Mutational analysis of a minibinder against an archaeal leucine-rich repeat protein

Target sequence: MDIRKTPAKSVESLHPISDETRAIILREIGKDYQYAYQLPKVLDLSCTNLVDVSALGGVKILWLNGCTKVTDVSALGYVETLDLRGCTKITDVSALGGVKYLDLDGCTGIIDVSTLGGVEWLSLEGCTGITDVSMLGDVKDLWLSGCTGITDFSMVPQASRD

Starting binder sequence: MRRELEALERRVEEAAEEMREAGHDAEPLEEVVEELKEYVEDEGGDSERLYRKLAELYRELLKYAAASPLWVVLRELEKLLEKVERRRR

The predicted pose of the binder on its target:
């Protein structure tokens, strides 16, 4: 896998920034990266064909949004900021409870989020497979819009669900 | 929008501190909050103006996207821009 050719950081939901501008931003952020023994603290691998992320656990801020072939994220539990939006083949997030800022929007394959109660900022928007969020009452910023499988929000009064 | 404003205000304080410690001007972060406050307090004012202003500020802030608190602000701003986009139609 050639990390130097990683596409732009994910701004795909933003209309004012063109695809060309986004690509330029990624080239500036990533142009000095080397395929070496030490990865940068901030790494944008969004929208790539990446499959194996087991070597990325030392990254501080990691974009993997749109990496639709990623399935095993068990090595990423020490990443501080982890963007996994649209990683539709992920099913097991039990290793991610130590992540501080975690974005799982559109991860439709996730069912069990019971281990994520220690996450500070957690977005599960569009995670249609989850039904039980009762363990998430201590999450300071919790985003649940589009979680159509949830019927009981009484344990998460702090959640944004619209 | 009020809930989104409250979330954003908390995160802006963290991100602004980190930006200033790095020697960067945090004024664009403060402006995001002020524009949103004005819009919310004026009963959903001009959503077209709000969208254009927030998108401009988002682009300015993107230049500094190397810090976790700023990542959170940018992500919350992305969510807000989607909602405002729907209202401006």
């Amino acid at each position: 896998m050639d990390i130097r050719k990683t596409p732009a950081k994910s701004v795909e939901s933003l209309h004012p920034i063109s695809d060309e501008t986004r690509a330029i931003i990624l080239r500036e952020i990533g142009k000095d990266y080397q395929y070496a023994y030490q990865l940068p603290k901030v790494l944008d691998l969004s929208c790539t064909n990446l499959v194996d992320v087991s070597a990325l656990g030392g990254v501080k801020i990691l974009w993997l949004n749109g990496c639709t072939k990623v399935t095993d994220v068990s090595a990423l539990g020490y990443v501080e900021t982890l963007d996994l939006r649209g990683c539709t083949k992920i099913t097991d997030v039990s290793a991610l409870g130590g992540v501080k800022y975690l974005d799982l929007d559109g991860c439709t394959g996730i069912i069990d989020v019971s281990t994520l109660g220690g996450v500070e900022w957690l977005s599960l928007e569009g995670c249609t497979g989850i039904t039980d969020v009762s363990m998430l009452g201590d999450v300071k910023d919790l985003w649940l819009s589009g979680c159509t499988g949830i019927t009981d929000f009484s344990m998460v009064p702090q959640a944004s669900r619209d | 929008m009020r809930r989104e404003l409250e979330a954003l205000e908390r995160r802006v304080e963290e991100a602004a501190e980190e930006m200033r410690e790095a020697g960067h001007d945090a004024e664009p972060l403060e402006e995001v909050v002020e524009e949103l406050k004005e819009y919310v307090e004026d009963e959903g004012g001009d959503s077209e103006r709000l969208y254009r202003k927030l998108a401009e500020l988002y682009r300015e802030l993107l230049k500094y996207a190397a810090a976790s608190p700023l990542w959170v602000v940018l992500r919350e701003l992305e969510k807000l821009l989607e909602k405002v986009e729907r209202r401006r139609r």

The target was a leucine-rich repeat domain-containing protein from a Candidatus Pacearchaeota archaeon. Its site comprised strands bearing aromatic residues (W63, Y101, W121, W143) and aspartates (D83, D103, D141), bordered by polar loops. The 89-residue helical binder laid helix 4 across this surface. All structures and binding outcomes described here were computed, and none was measured. Each mutant was compared with the reference, the best design up to that point.

The E76->Q mutant's predicted affinity for the target decreased. In helix 4, E76 had hydrogen-bonded to the target's W121 and rested against W121 and W143, close to the like-charged D141. Glutamine removed that charge and kept the hydrogen bond, but lost the packing against W121. The binder also shifted, bringing its E82 near the target's E125. Either effect may have offset the relief of repulsion.

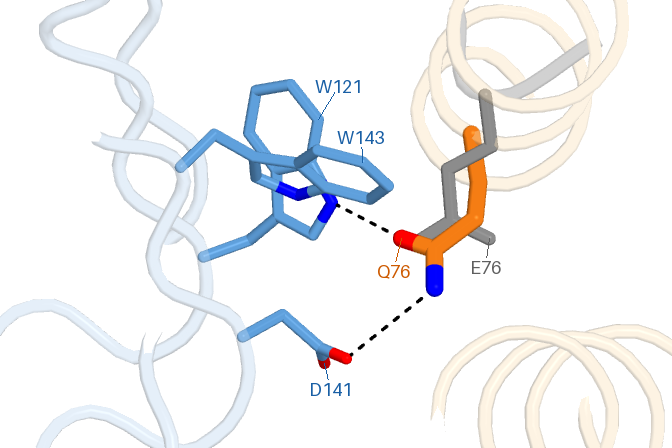
E76->Q, with the old side chain in gray, the new one in orange and target residues W121, D141 and W143 in blue. Throughout, dashed lines are the polar contacts of just the one model drawn; the text follows the consensus of the predictions, so the two can differ.

For K79->A, the computed affinity declined sharply. K79, in helix 4, had formed salt bridges with the target's D105 and E125, hydrogen-bonded to S123 and lain against W121 and W143. Alanine offered neither the charge nor the reach, and no reliable binding arrangement emerged.

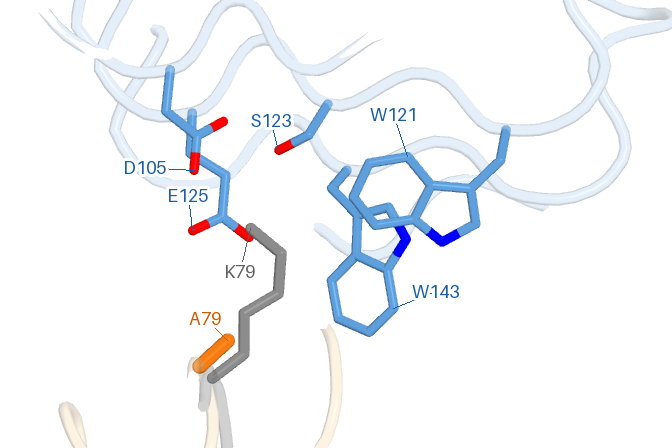
K79->A with target residues D105, W121, S123, E125 and W143.

With W71->N, modelled binding appeared greatly diminished. The large indole of W71, in helix 4, had covered the target's W63, T81, D83, Y101, D103 and W121. The mutant could not be placed with confidence, probably because a small polar amide could not fill that space.

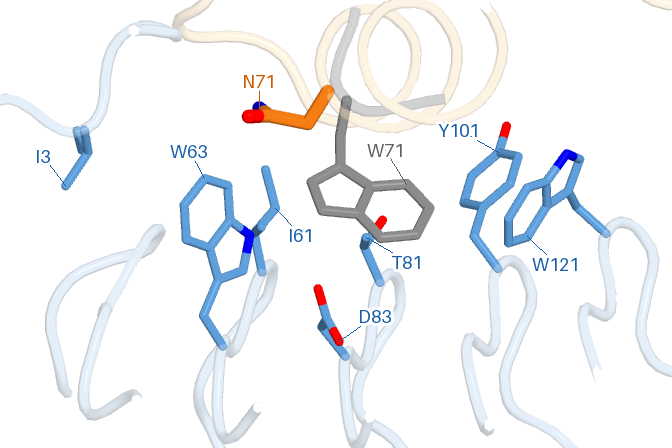
W71->N with target residues including W63, T81, D83, Y101 and W121.

For predicted binding, Y51->R was inconsequential. Neither side chain at this helix 3 position touched the target consistently, although the binder settled differently. The reference remained the starting design.

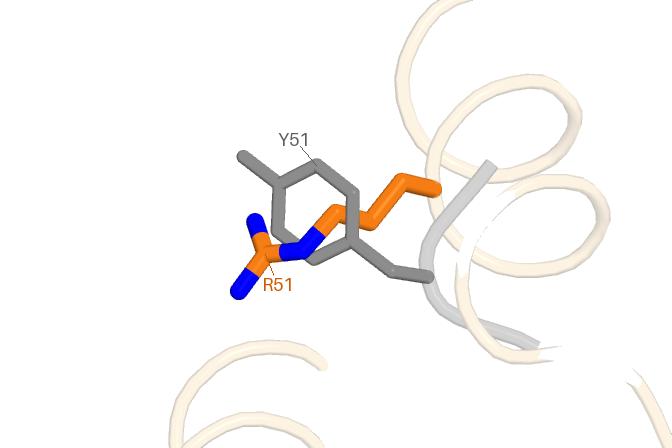
Y51->R, with the old binder superimposed on the new pose and no target residue near enough to draw.

Under K83->R, interaction with the target was predicted to be favoured. The helix 4 lysine had only grazed the target's D162. Arginine formed salt bridges with E125 and D162, lay against W143 and hydrogen-bonded to S160. Its broad, flat guanidinium group presumably suited a spot where acids adjoined an aromatic ring. The binder also moved, bringing its Y58 against the target's W63. This mutant became the reference.

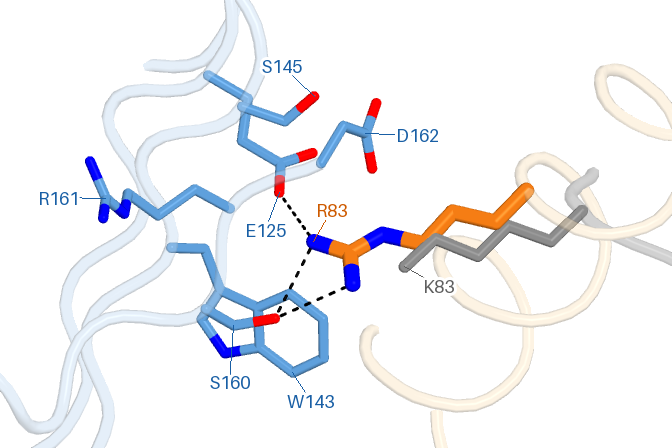
K83->R with target residues including E125, W143, S160 and D162.

The S68->M mutant's predicted affinity fell steeply. S68, early in helix 4, had hydrogen-bonded to the target's E80 and T81 while sitting against Y101. Methionine made no lasting contact, and the binder's Y58 and L61 parted from the target's W63. The position seemed to need a small hydroxyl-bearing side chain.

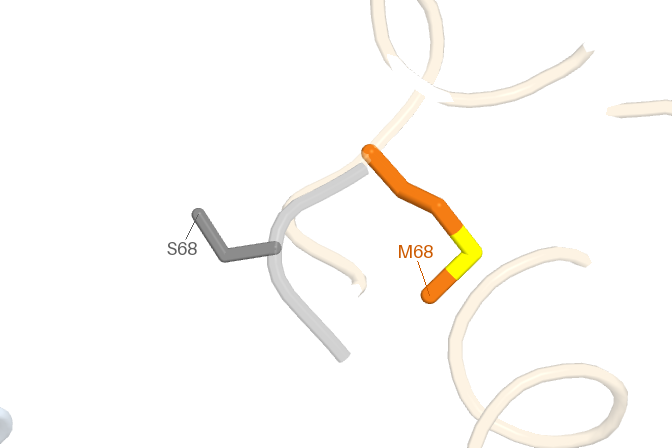
S68->M, with the old binder superimposed on the new pose and no target residue near enough to draw.

For K79->G, the computed affinity declined greatly. Glycine, which has no side chain and tends to destabilize helices, retained none of the lysine's contacts. The losses extended to helix 1, where R3 gave up its hydrogen bond to the backbone of target A159, and E4 left the target's W143 and S160.

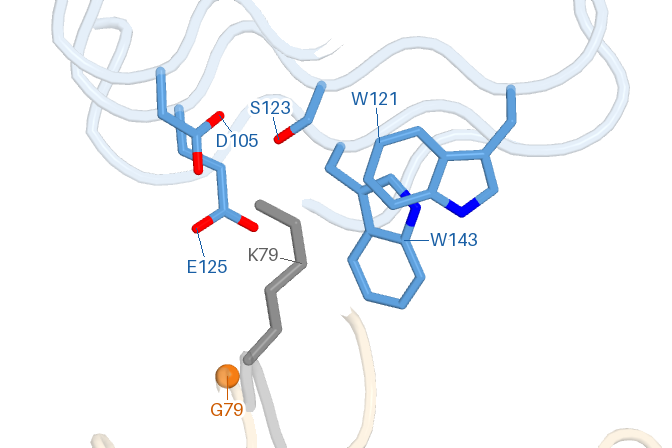
K79->G with target residues D105, W121, S123, E125 and W143.

In the presence of K79->E, modelled binding appeared severely diminished. No dependable complex was obtained. Glutamate retained some of lysine's length, but would have presented a negative charge to the target's D105 and E125, likely turning attraction into repulsion.

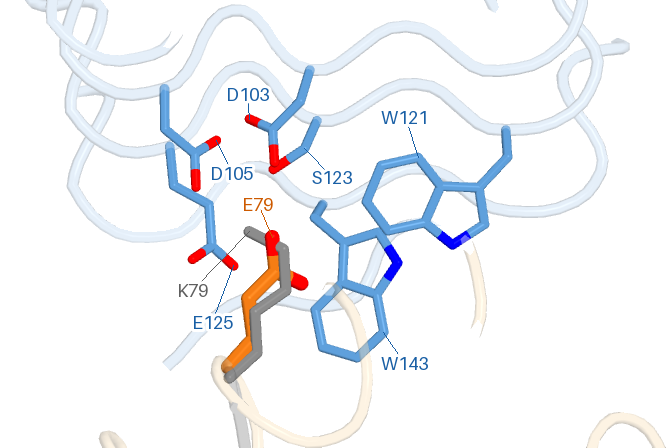
K79->E superimposed on the earlier design's pose, with target residues including D103, D105 and E125.

For predicted binding, R75->Y was very harmful. R75, in helix 4, had paired with the target's D103 and D105 and lain against W121 and R85, despite sharing the latter's charge. The tyrosine mutant found no convincing position on the target, suggesting that an aromatic ring could not substitute for those salt bridges.

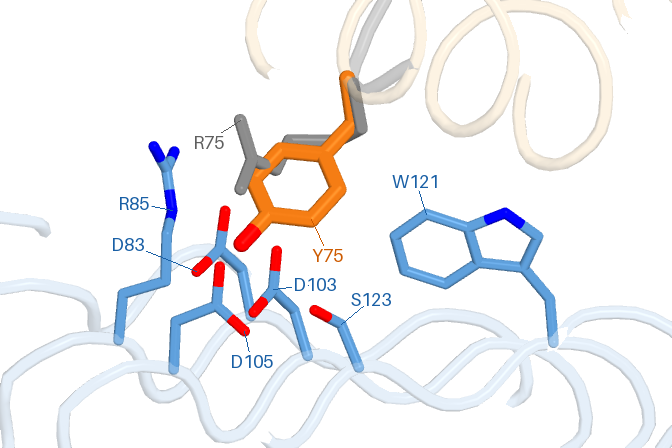
R75->Y superimposed on the earlier design's pose, with target residues including R85, D103, D105 and W121.

Under K79->S, the interaction was predicted to be strongly disfavoured. Again the binder could not be placed reliably. Serine could form hydrogen bonds, but was short and neutral. Together, the substitutions at 79 implied a need for a positive charge on a chain long enough to pass the target's tryptophans and reach its acids.

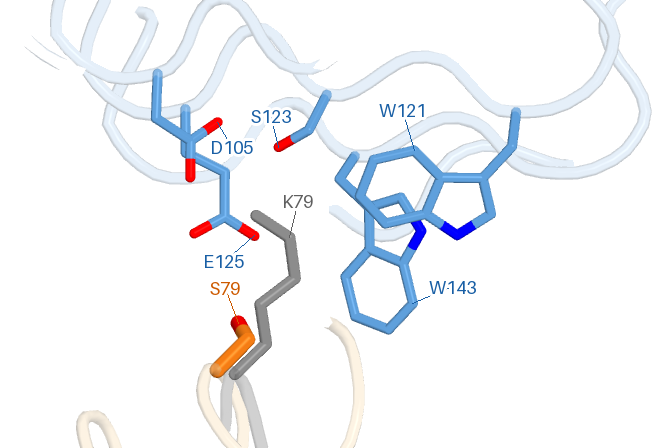
K79->S with target residues D105, W121, S123, E125 and W143.

The L80->Q mutant's computed affinity decreased. L80, in helix 4, had rested against the target's W143, a contact the more polar glutamine did not sustain. Binder residues R3 and E4 also lost contacts, so the leucine may have helped hold helix 1 against this edge of the site.

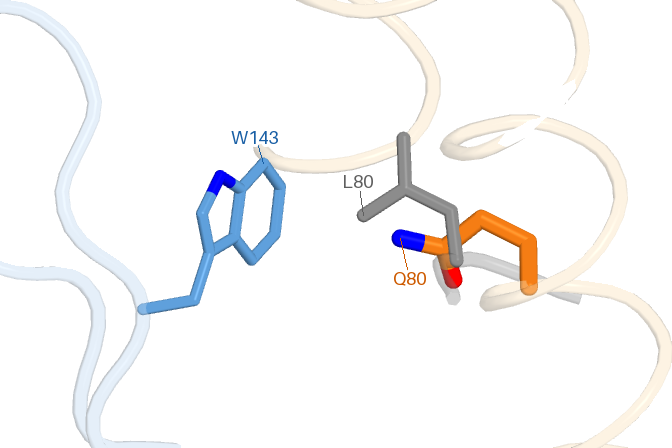
L80->Q with target residue W143.

For E4->I, the predicted affinity declined. From helix 1, E4 had touched the target's W143 and hydrogen-bonded to S160. Isoleucine, whose side chain cannot form hydrogen bonds, did neither. The binder also lost the contacts of R3 with target A159, L80 with W143 and R83 with S160, suggesting that these interactions supported one another.

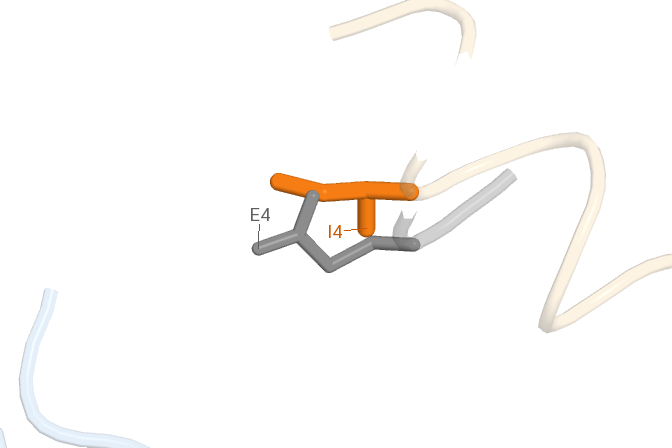
E4->I, with the old binder superimposed on the new pose and no target residue near enough to draw.

With R86->Y, modelled binding appeared essentially unaffected. Near the end of helix 4, R86 had merely brushed the target's S145 and D162, so little was evidently lost when tyrosine made no persistent contact. The mutation was not retained.

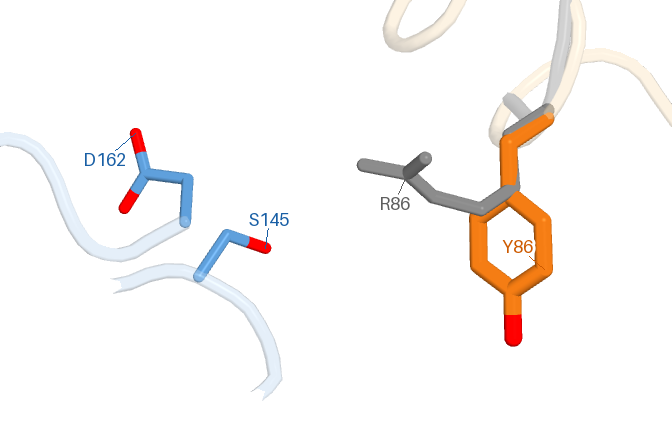
R86->Y with target residues S145 and D162.

For predicted binding, E76->Q, now made in the reference carrying R83, was beneficial. Glutamine again removed the negative charge beside the target's D141 and kept the hydrogen bond to W121, but this time stayed against both W121 and W143. The binder's S68 also drew closer to the target's E80. Neutralizing position 76 thus seemed to pay when the packing survived, although the contacts did not establish why the two backgrounds differed. This double mutant became the reference.

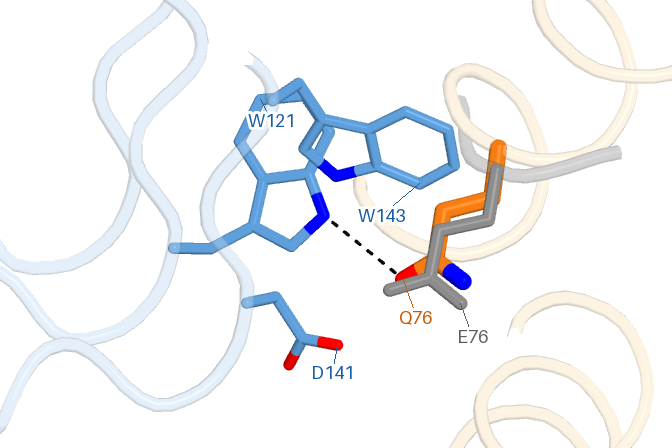
E76->Q with target residues W121, D141 and W143.

Under L62->Q, the interaction was predicted to be roughly unchanged. In helix 3, L62 had lain against the target's V42 and W63, whereas glutamine only skimmed V42. The binder's A65 also left the target's K41. These peripheral contacts apparently contributed little, and the reference was kept.

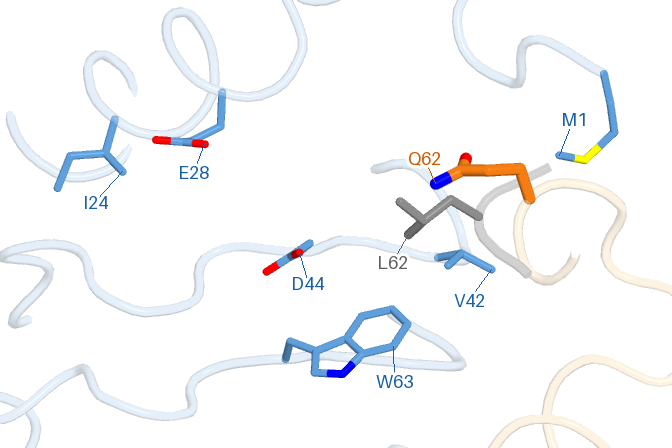
L62->Q with target residues including V42, D44 and W63.

The R11->Y mutant's predicted affinity decreased. R11, in helix 1, had formed salt bridges with the target's E120 and D141. Tyrosine nestled against Y101, W121 and D141 and hydrogen-bonded to D141, while the binder's A65 lost touch with the target's K41. The new aromatic contacts apparently did not repay the loss of charge pairing.

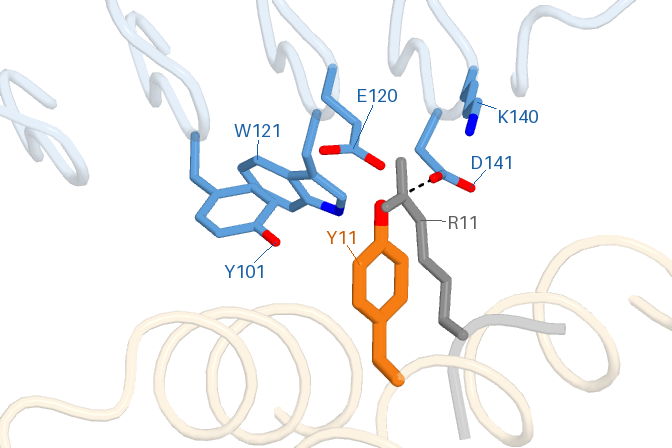
R11->Y with target residues Y101, E120, W121, K140 and D141.

For E82->A, the computed affinity held about steady. Neither residue at this helix 4 position engaged the target in a sustained way, and the mutation was not carried forward.

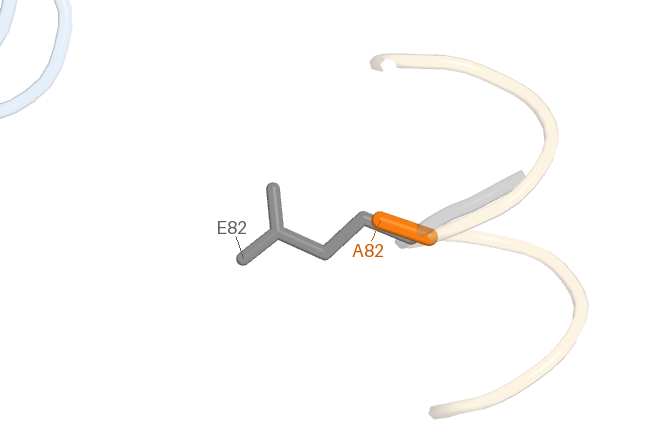
E82->A, with no target residue near enough to draw.

The best design was therefore K83->R + E76->Q. It was predicted to bind far better than the starting design, with a confidently modelled interface in which R83 kept its salt bridge to the target's E125, though no longer to D162.

Final binder sequence: MRRELEALERRVEEAAEEMREAGHDAEPLEEVVEELKEYVEDEGGDSERLYRKLAELYRELLKYAAASPLWVVLRQLEKLLERVERRRR

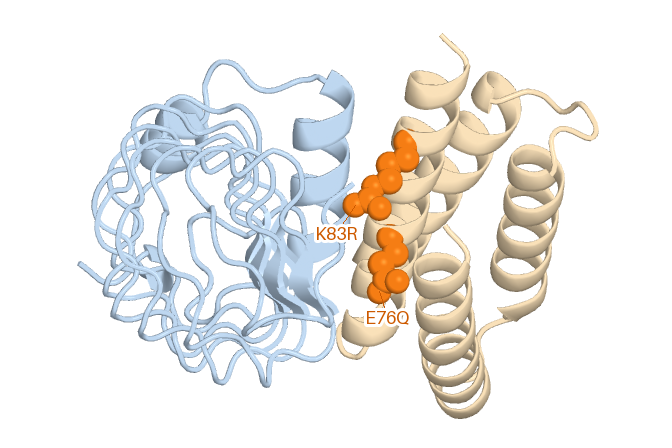
The final complex, with the target in pale blue, the binder in pale orange and the side chains differing from the start as orange spheres.

The predictions favoured a binder that covered the target's aromatic residues while supplying positive charge to the surrounding acids. Helix 4 carried most of this interface. The preferred side chains were a small hydroxyl at 68 for target E80 and T81, a large aromatic at 71 between W63 and W121, and a hydrophobic leucine at 80 against W143. Long cations were favoured at 75 for D103 and D105, at 79 for D105 and E125, and at 83 for E125, where arginine surpassed lysine. A neutral amide at 76 was preferred only with R83 present. In helix 1, the models favoured R11 for the target's E120 and D141, and E4 for its S160.

Binder positions 51, 62, 82 and 86 tolerated the substitutions tried. The changes to avoid, by these predictions, were shortening K79 or reversing its charge, replacing R11 or R75 with tyrosine, adding hydrophobic bulk at 68, making 71 or 80 polar, and making 4 hydrophobic.